An exposed β-strand offers a binder backbone hydrogen bonds, but almost any extended peptide can supply those, so recognition must also come from side chains. The site on this TonB family protein from Hyphomicrobiales places such a strand beside a helix, with nonpolar and charged groups close together. The problem is to bury the former while leaving the latter with water or a suitable partner.

Target sequence: MSGPASSAAIKFQQSLLRHVSRYQRYPNAARAMHLEGTVVTQFAMARDGTLLGVWVRTSSGQLLLDKAAIETVRRAQPLPPIPPELPDRLNIHLELEF

Starting nanobody (VHH): QVQLVESGGGSVQAGGSLRLSCAASGSTSSIRSMAWFRQAPGKGREGVAVISLIVLYADAVKGRFTISQDNAKNTLYLQMNSLKPEDTAMYYCAASPAYSLHGNRISSRAFDYWGQGTQVTVSS

Backbone model:
């Protein structure tokens, strides 16, 4: 089970969230069709910031939005490095709202 | 697979305290995040507190509730102080094998395993 948050964990989470969010784009086709939804992505990453894999954990119900979520994480490579205080591999849920 | 069983619910007068427990069993070493959710009659299930890479609380409970865990007992706790009638709800324990990024909202969709819940009733 997870332990209490540390300063390194707080900083890393904030950095990762801020970093990935910079690459989020609402697809033009989805905007034209007024599609909205939430995608839960799951991705694995290594300490050096390498993306090891990404997939849709929970679909928005809209393929365009699901694909946009996956592409957001892929475009965000390289991810911020995992600090030494944390595990050298992380498996993360990221909720993206469109 | 992980099984979660909540306990410690009950009835208390406003201003009182309760401590909820959630015993985890099964593949507990795979758990990376745990959380408490609650659902009042006629309302949606809402996140109360999560332990993951960091600890987050819903605004409504900050300063009154404390989430904690005892890894030796595979047990998650929620200490609830200064209880209000608005805290009346069924409280659920949840767990996930992944760390979660929640921003300012705790999403139920990030959790794989759920308990059956324990009722908390706060009378005025």
């Amino acid at each position: 089970m997870s332990g209490p948050a540390s300063s390194a964990a707080i900083k890393f989470q904030q950095s990762l969230l801020r970093h990935v969010s910079r690459y989020q784009r609402y697809p033009n086709a989805a905007r034209a069709m007024h599609l909205e939804g939430t995608v839960v992505t799951q991705f694995a990453m290594a300490r050096d910031g390498t993306l090891l894999g990404v997939w849709v954990r929970t679909s928005s119900g809209q393929l365009l939005l699901d694909k946009a979520a996956i592409e957001t994480v892929r475009r965000a490579q390289p991810l911020p490095p995992i600090p030494p205080e944390l595990p050298d591999r992380l498996n993360i849920h990221l909720e993206l709202e469109f | 697979q992980v099984q979660l069983v909540e306990s410690g619910g009950g009835s208390v007068q406003a201003g009182g305290s309760l401590r909820l427990s959630c015993a985890a069993s099964g593949s507990t070493s795979s758990i990376r995040s745990m959380a408490w959710f609650r659902q009042a009659p006629g309302k949606g299930r809402e996140g109360v507190a999560v332990i993951s890479l960091i600890v987050l609380y819903a605004d409504a409970v900050k300063g009154r509730f404390t989430i904690s865990q005892d890894n030796a007992k595979n047990t998650l706790y929620l200490q609830m102080n200064s209880l209000k009638p608005e805290d009346t709800a069924m409280y659920y324990c949840a767990a996930s094998p992944a760390y979660s990024l929640h921003g300012n909202r705790i999403s139920s969709r990030a959790f794989d395993y759920w308990g059956q819940g324990t009722q908390v009733t706060v009378s005025s």

Residues are numbered sequentially along each chain, not by an antibody scheme. All structures and outcomes here come from prediction, with no laboratory measurement behind them.

At the start, the binder's CDR3 loop pairs its backbone with target N91 and H93, while CDR2 rests against the target helix around A9, I10 and Q13. Each step alters the working design, the best so far, and is compared with it.

## Step 1: D112T

D112T, in CDR3, underperforms in silico. The binder's aspartate forms a salt bridge with target R57, which neutral threonine cannot reproduce, and the variant has no reliably predicted binding mode. The charge pair probably helps hold the loop in place, and D112 stays.

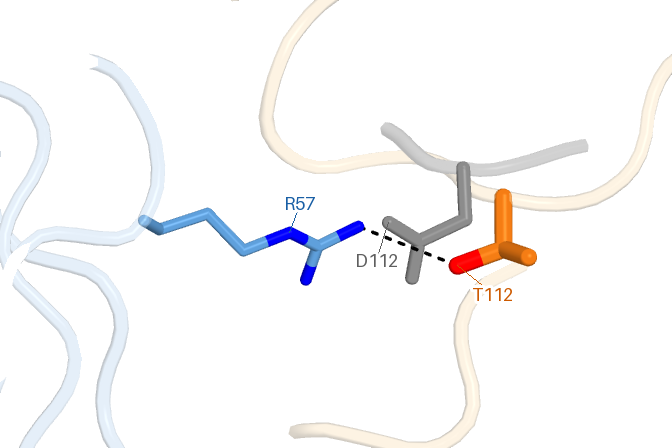
Binder change D112T near target R57, with the old side chain gray, the new one orange and target residues blue, as in all close-ups. Throughout, dashed lines are the polar contacts of just the one model drawn; a bond that most other predictions lack is treated as absent in the text.

## Step 2: S96T, L101P, R109A

Together, S96T, L101P and R109A underperform in silico by a wide margin, and the complex cannot be modelled with confidence. Binder L101 lies against target Q13, L16, I92 and L94 and shares a backbone hydrogen bond with H93. Proline, which lacks an amide hydrogen and restricts the backbone, is a plausible culprit. However, alanine also removes the side chain with which R109 reaches target T58 and S59, and threonine adds branching where S96 grazes target H93. None is kept.

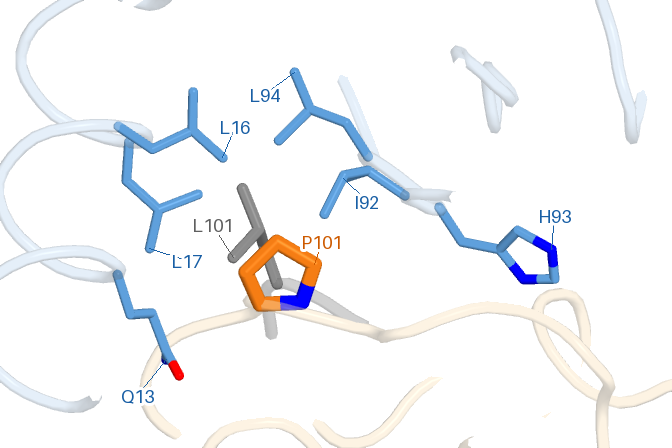
Binder change L101P with target Q13, L16, L17, I92, H93 and L94.

## Step 3: A110L

A110L, in CDR3, outperforms the working design in silico. Alanine offers only a backbone hydrogen bond to target H93. Leucine keeps that bond and lays its side chain across target V40, H93 and E95, probably burying sheet surface that a methyl group cannot reach. Elsewhere, binder L53 gains contact with target L90, and framework Q69 leaves target S2. L110 is carried forward.

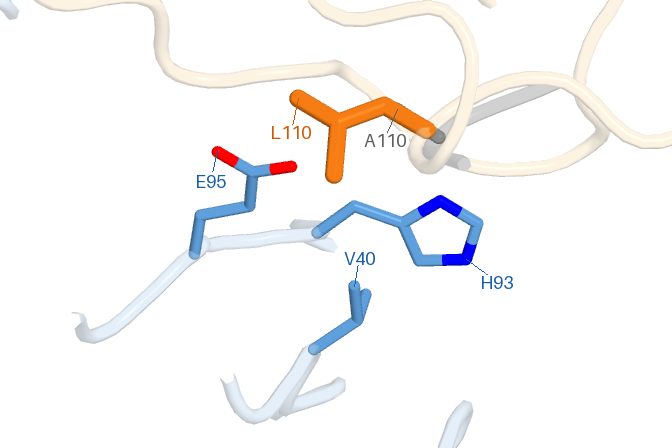
Binder change A110L with target V40, H93 and E95.

## Step 4: R109G

R109G underperforms in silico. In the working design, this CDR3 arginine now rests on target T38 and V40, whereas glycine only brushes V40 and R57. The loss of packing, perhaps with added loop flexibility, is the likely cost, so R109 remains.

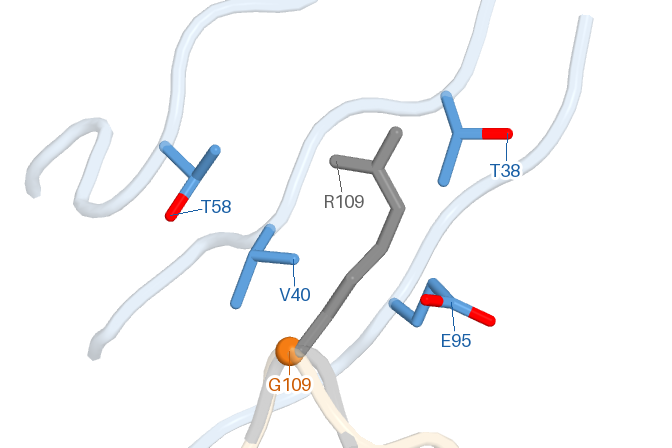
Binder change R109G with target T38, V40, T58 and E95.

## Step 5: I54V, L56Q, P97L

The combination of I54V, L56Q and P97L outperforms the working design in silico. In CDR2, valine still covers target A5, A9 and I10 but gives up isoleucine's contact with Q13. Q56 hydrogen-bonds to that target glutamine, which leucine had scarcely reached. In CDR3, L97 makes no lasting target contact, where proline grazed N91. Pairing one amide with another is an appealing explanation, though no change is isolated. All three are carried forward.

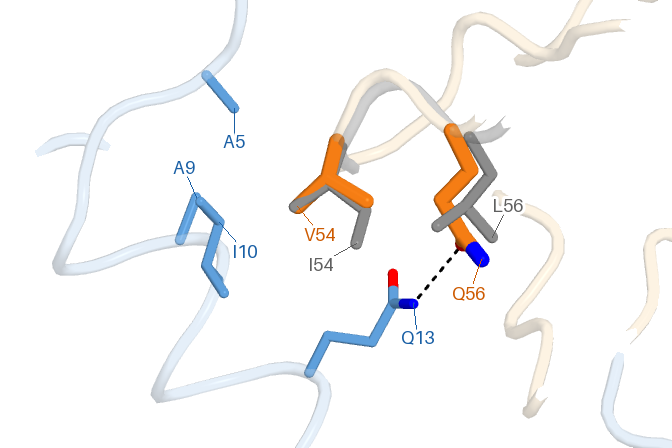
Binder changes I54V and L56Q with target A5, A9, I10 and Q13.

## Step 6: R105K

R105K performs on a par with the working design in silico. The CDR3 arginine forms a salt bridge with target E97, while lysine keeps the charge but finds no stable partner. This particular bridge therefore seems to add little. With no gain, R105 is retained.

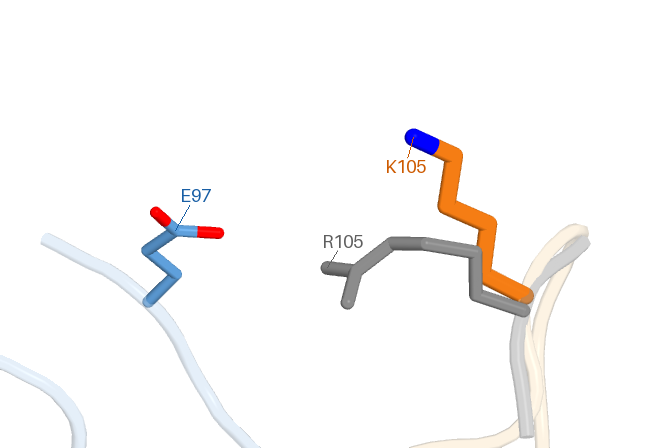
Binder change R105K near target E97.

## Step 7: V54Y, S96N, S107K

With V54Y, S96N and S107K, the binder underperforms severely in silico. Tyrosine touches target I10 and Q13 but loses valine's contacts with A5 and A9, and binder Q56 and H102 lose their hydrogen bonds to Q13. N96 preserves serine's bond to target H93, while K107 merely lies against target E95, to which serine was hydrogen-bonded. The large ring may fit poorly against the helix, although blame cannot be assigned. The set is dropped.

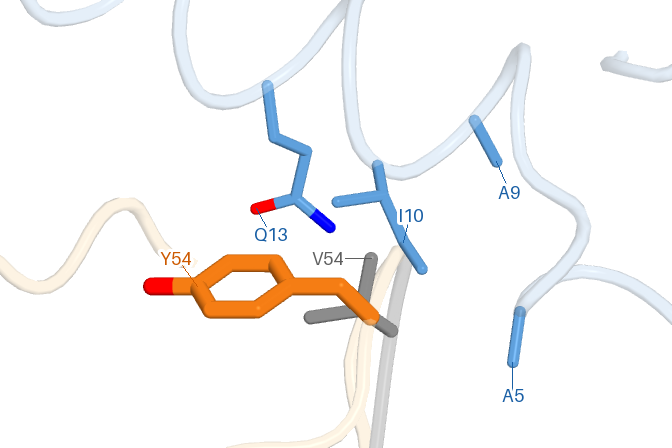
Binder change V54Y with target A5, A9, I10 and Q13.

## Step 8: S100R, L101K, S107G

S100R, L101K and S107G heavily underperform in silico, leaving no dependable model of the complex. Lysine puts a charge where binder L101 nestles among target L16, L17, I92 and L94, and burying it would probably be costly. Arginine also adds bulk where S100 skims target Q13 and H93, and glycine removes the hydroxyl that bonds to target E95. The working design stands.

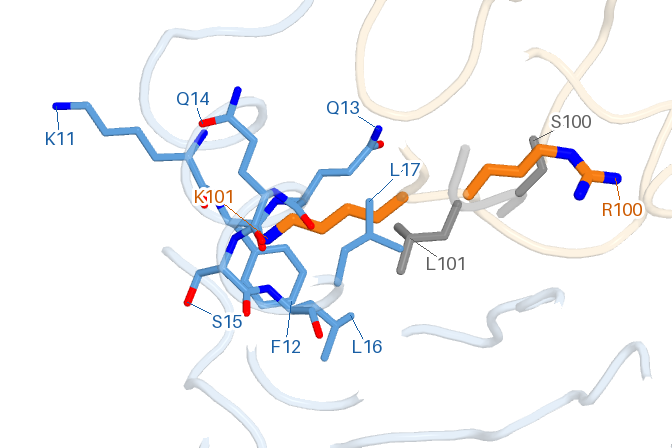
Binder changes L101K and S100R, laid onto the earlier design's pose, with target residues K11 through L17.

## Step 9: L97W, Y99F, L101M

The CDR3 changes L97W, Y99F and L101M underperform in silico. W97, like leucine, stays clear of the target. F99 preserves tyrosine's packing on target L90 and its backbone bonds to N91 and H93. M101 occupies much the same pocket as leucine, gaining target F12 and losing L94. Flexible methionine may fit less snugly, but such similar contacts do not settle the cause. None is adopted.

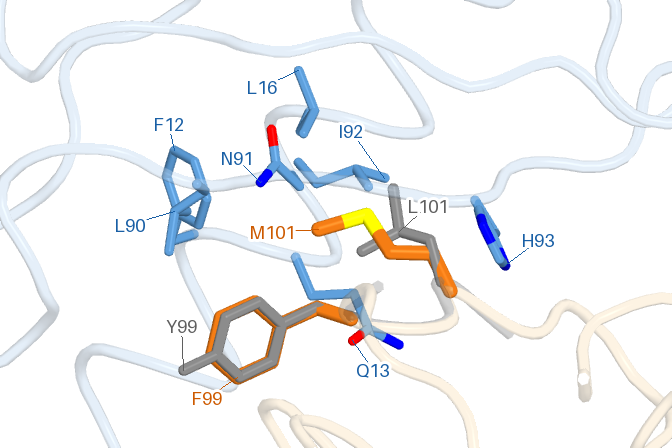
Binder changes L101M and Y99F with target F12, Q13, L16, L90, N91, I92 and H93.

## Step 10: S100N, H102Y, R109G

A variant carrying S100N, H102Y and R109G falls far short, underperforming in silico. N100 gains a hydrogen bond to target H93 as binder S96 loses its own. Y102 lacks histidine's backbone bond to target Q13 and only grazes L17. Glycine forfeits the contacts R109 now makes, packing on target T38 and a salt bridge with E95. R109G was already harmful alone and probably contributes here. The variant is discarded.

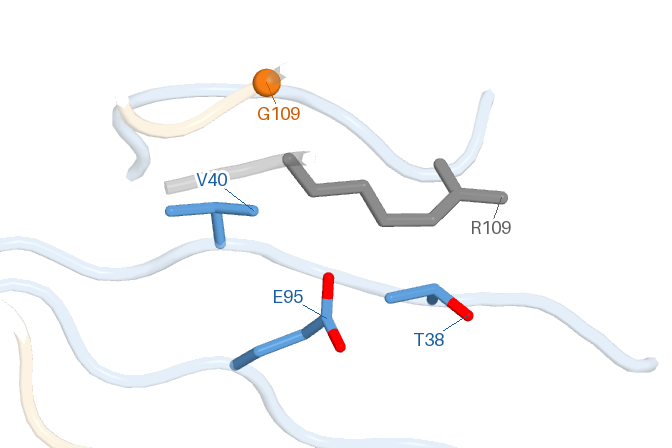
Binder change R109G with target T38, V40 and E95.

## Step 11: V54T, V55R, S107A

V54T, V55R and S107A roughly match the working design in silico. Threonine, shaped much like valine, keeps the contacts with target A5, A9 and I10 and adds a hydrogen bond to Q13. R55 abandons valine's contact with target P4, and A107 touches target E95 without serine's hydrogen bond. Small residues appear acceptable at binder positions 54 and 107, though gains and losses may be cancelling. The working design is unchanged.

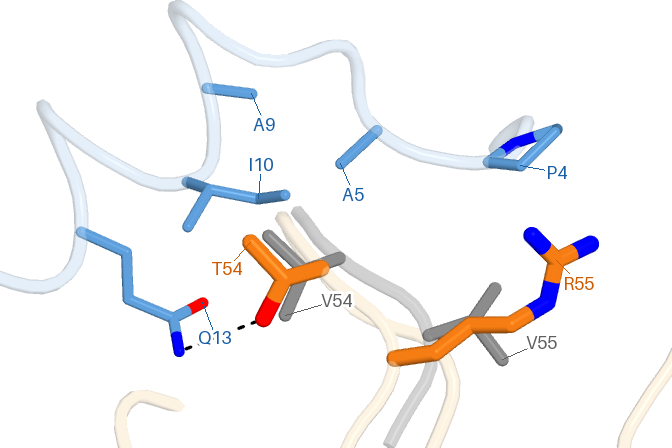
Binder changes V54T and V55R with target P4, A5, A9, I10 and Q13.

## Step 12: V55T, L97P, H102F

In silico, V55T, L97P and H102F underperform by a large margin. T55 trades packing on target P4 for a glancing contact with A5, position 97 remains away from the target, and F102 lacks the backbone bond to target Q13. Binder R109 and L110 also stop packing on target E95, and binder L53 leaves target L86. These scattered losses do not identify a responsible change, and the set is rejected.

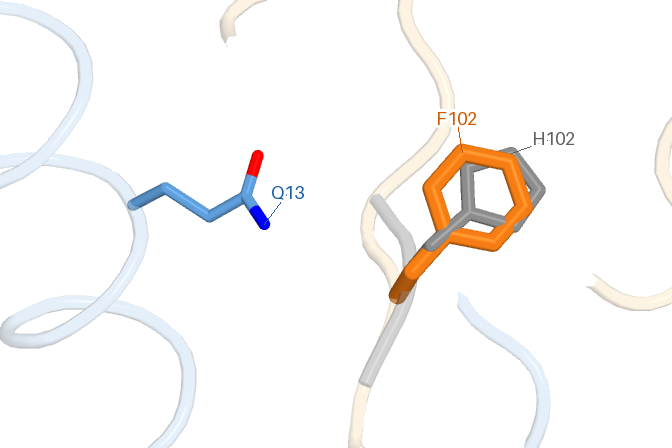
Binder change H102F near target Q13.

## Step 13: S33T, L97P, F111L

S33T in CDR1, with L97P and F111L in CDR3, leaves performance in silico essentially level. None of these positions holds a persistent target contact before or after. Binder S96 and H102 lose their hydrogen bonds to target H93 and Q13 at no evident net cost, while V54 gains contact with Q13. The result suggests that L97 is not essential, but the working design keeps it and adopts nothing new.

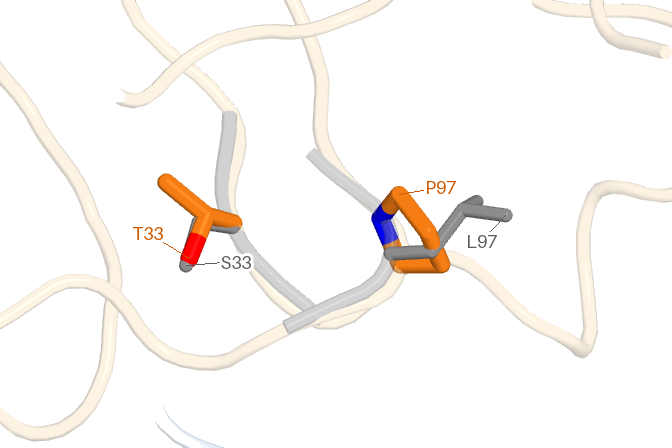
Binder changes S33T and L97P, with no target residue close enough to be drawn.

## Step 14: L101S

L101S underperforms drastically in silico. Serine retains the backbone hydrogen bond with target H93 but loses all of leucine's packing on Q13, L16, L17, I92 and L94, and several other binder contacts lapse too. This single change separates the two roles of the residue: strand pairing survives, so the nonpolar side chain between helix and strand is very likely what the predicted binding depends on. L101 stays.

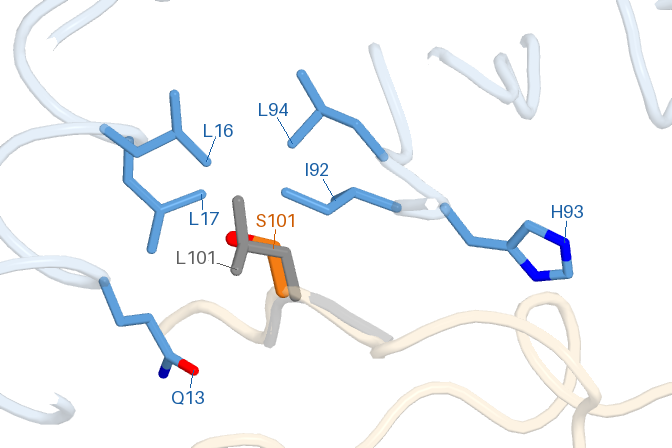
Binder change L101S with target Q13, L16, L17, I92, H93 and L94.

## Step 15: S100A, H102F, F111L

S100A, H102F and F111L together outperform the working design in silico. A100 grazes target H93, much as serine did. F102 gives up the backbone bond to target Q13 and lightly touches Q13 and L17, while position 111 remains out of contact. Binder V54 gains target Q13, and L101 loses target L94. These contacts do not explain the improvement, which may involve the loop's own shape. Since H102F also features in step 12, its effect evidently has to be judged in context. All three changes are carried forward.

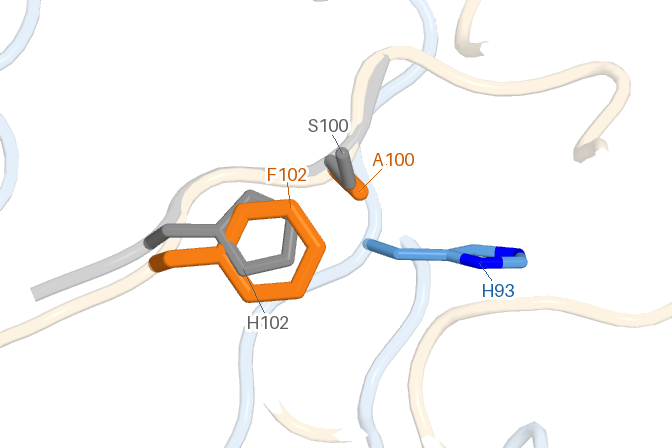
Binder changes H102F and S100A with target H93.

## Step 16: R32A, R105K, R109G

The trio R32A, R105K and R109G underperforms sharply in silico. In CDR1, A32 loses a marginal contact with target S2, and in CDR3, K105 again loses the bridge to target E97. G109 surrenders packing on target T38, V40 and E95 along with the E95 salt bridge. The earlier single changes make position 109 the leading suspect, though removing three arginines may compound the damage. All three arginines stay.

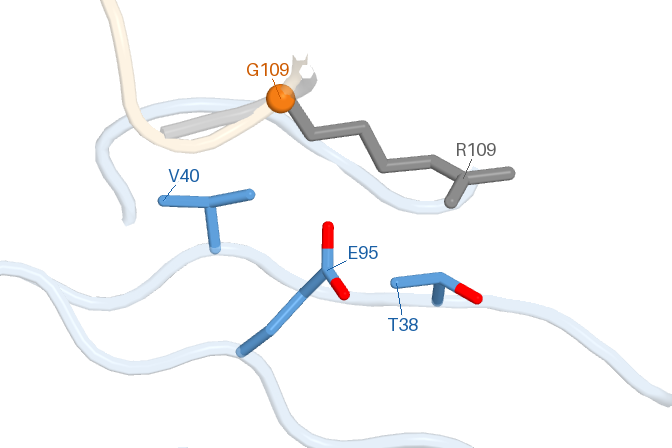
Binder change R109G with target T38, V40 and E95.

## Step 17: L101F, R105K, R109Q

L101F, R105K and R109Q underperform in silico. Phenylalanine keeps leucine's contacts and adds target F12, so the pocket can apparently admit a ring. K105 lacks the bridge to target E97, and neutral Q109 only skims target T38, V40 and E95. The loss may arise at position 109 as readily as at 101, and none of the changes is retained.

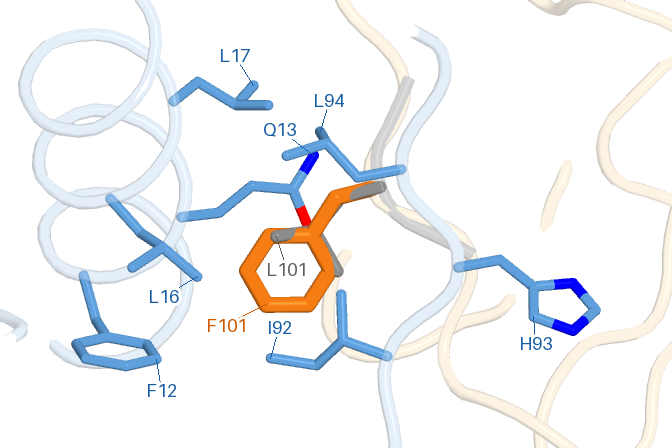
Binder change L101F with target F12, Q13, L16, L17, I92, H93 and L94.

## Step 18: S52R, S107Q, R109D

S52R, S107Q and R109D greatly underperform in silico, and the binder's placement becomes uncertain. Aspartate puts a negative charge where arginine paired with target E95, making repulsion a likely factor. Glutamine enlarges the serine that bonds to the same glutamate, and arginine adds bulk in CDR2, where S52 hardly reaches target S2. The working design is kept.

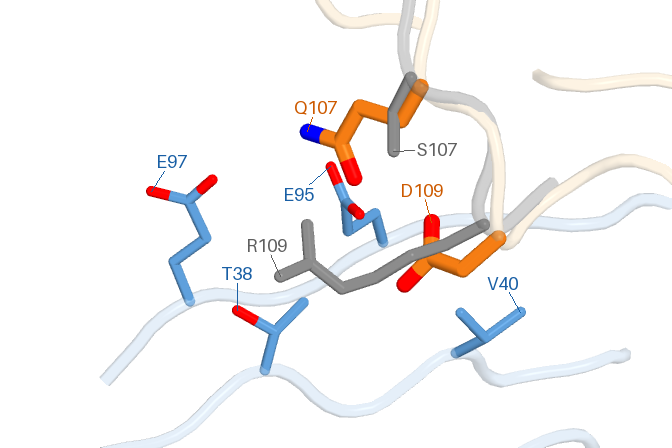
Binder changes R109D and S107Q, laid onto the earlier design's pose, with target T38, V40, E95 and E97.

## Step 19: Q56E, F102L, S107L

With Q56E, F102L and S107L, the variant again underperforms substantially in silico. E56 loses glutamine's hydrogen bond to target Q13, although L102 regains a backbone bond to that residue. L107 presses on target E95 in place of serine's hydrogen bond. An unpartnered charge at 56 or nonpolar bulk against the target carboxylate could each be costly, and new bonds from binder R109 to target T38 do not compensate. The changes are not kept.

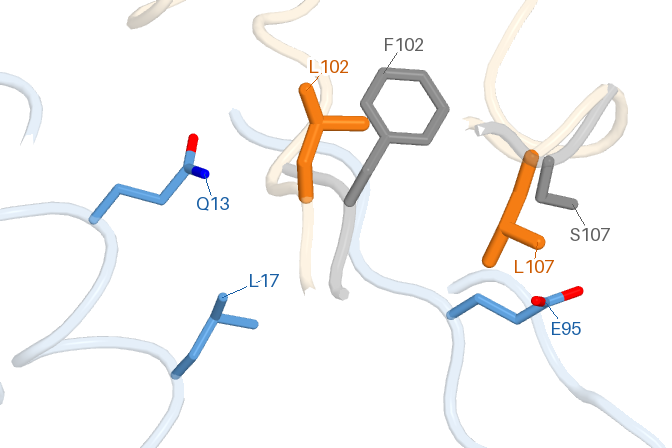
Binder changes F102L and S107L with target Q13, L17 and E95.

## The resulting design

The best design is that of step 15, carrying I54V, L56Q, P97L, S100A, H102F, A110L and F111L. It far outperforms the starting nanobody in silico, and its interface is predicted with confidence.

Final sequence: QVQLVESGGGSVQAGGSLRLSCAASGSTSSIRSMAWFRQAPGKGREGVAVISLVVQYADAVKGRFTISQDNAKNTLYLQMNSLKPEDTAMYYCAASLAYALFGNRISSRLLDYWGQGTQVTVSS

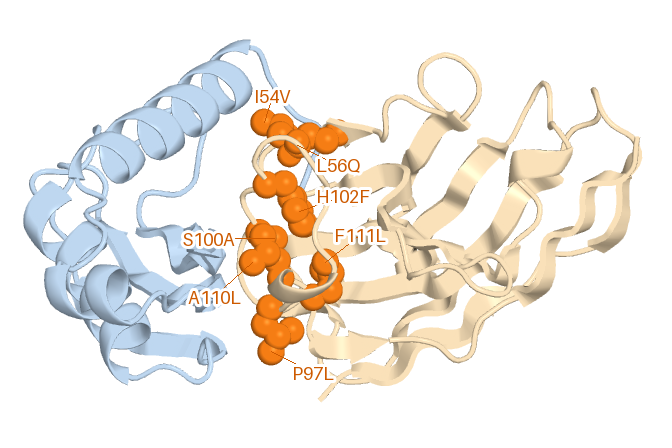
The whole final complex, with the target pale blue, the binder pale orange and side chains that differ from the start as orange spheres.

## What this target asks of a binder

The predictions favor a CDR3 that pairs with target N91 and H93 through the backbone of binder positions 99 and 101 and supports that pairing with nonpolar side chains. Leucine at 101, between the target's helix and strand, and leucine at 110, across target V40, H93 and E95, have the clearest support. Single changes also favor arginine at 109, lying over target T38 and V40 and pairing with E95, and aspartate at 112 opposite target R57. The bridge from binder R105 to target E97 appears less important.

On evidence from combined changes, the predictions prefer a compact residue at binder position 54 against the helix, a neutral amide at 56 facing target Q13, and serine or alanine at 107. They disfavor small polar residues at 101 and, less conclusively, proline or a charge there. Shortening 109 or reversing its charge, and adding bulk at 54 or 107, are likewise best avoided if the aim is stronger predicted binding.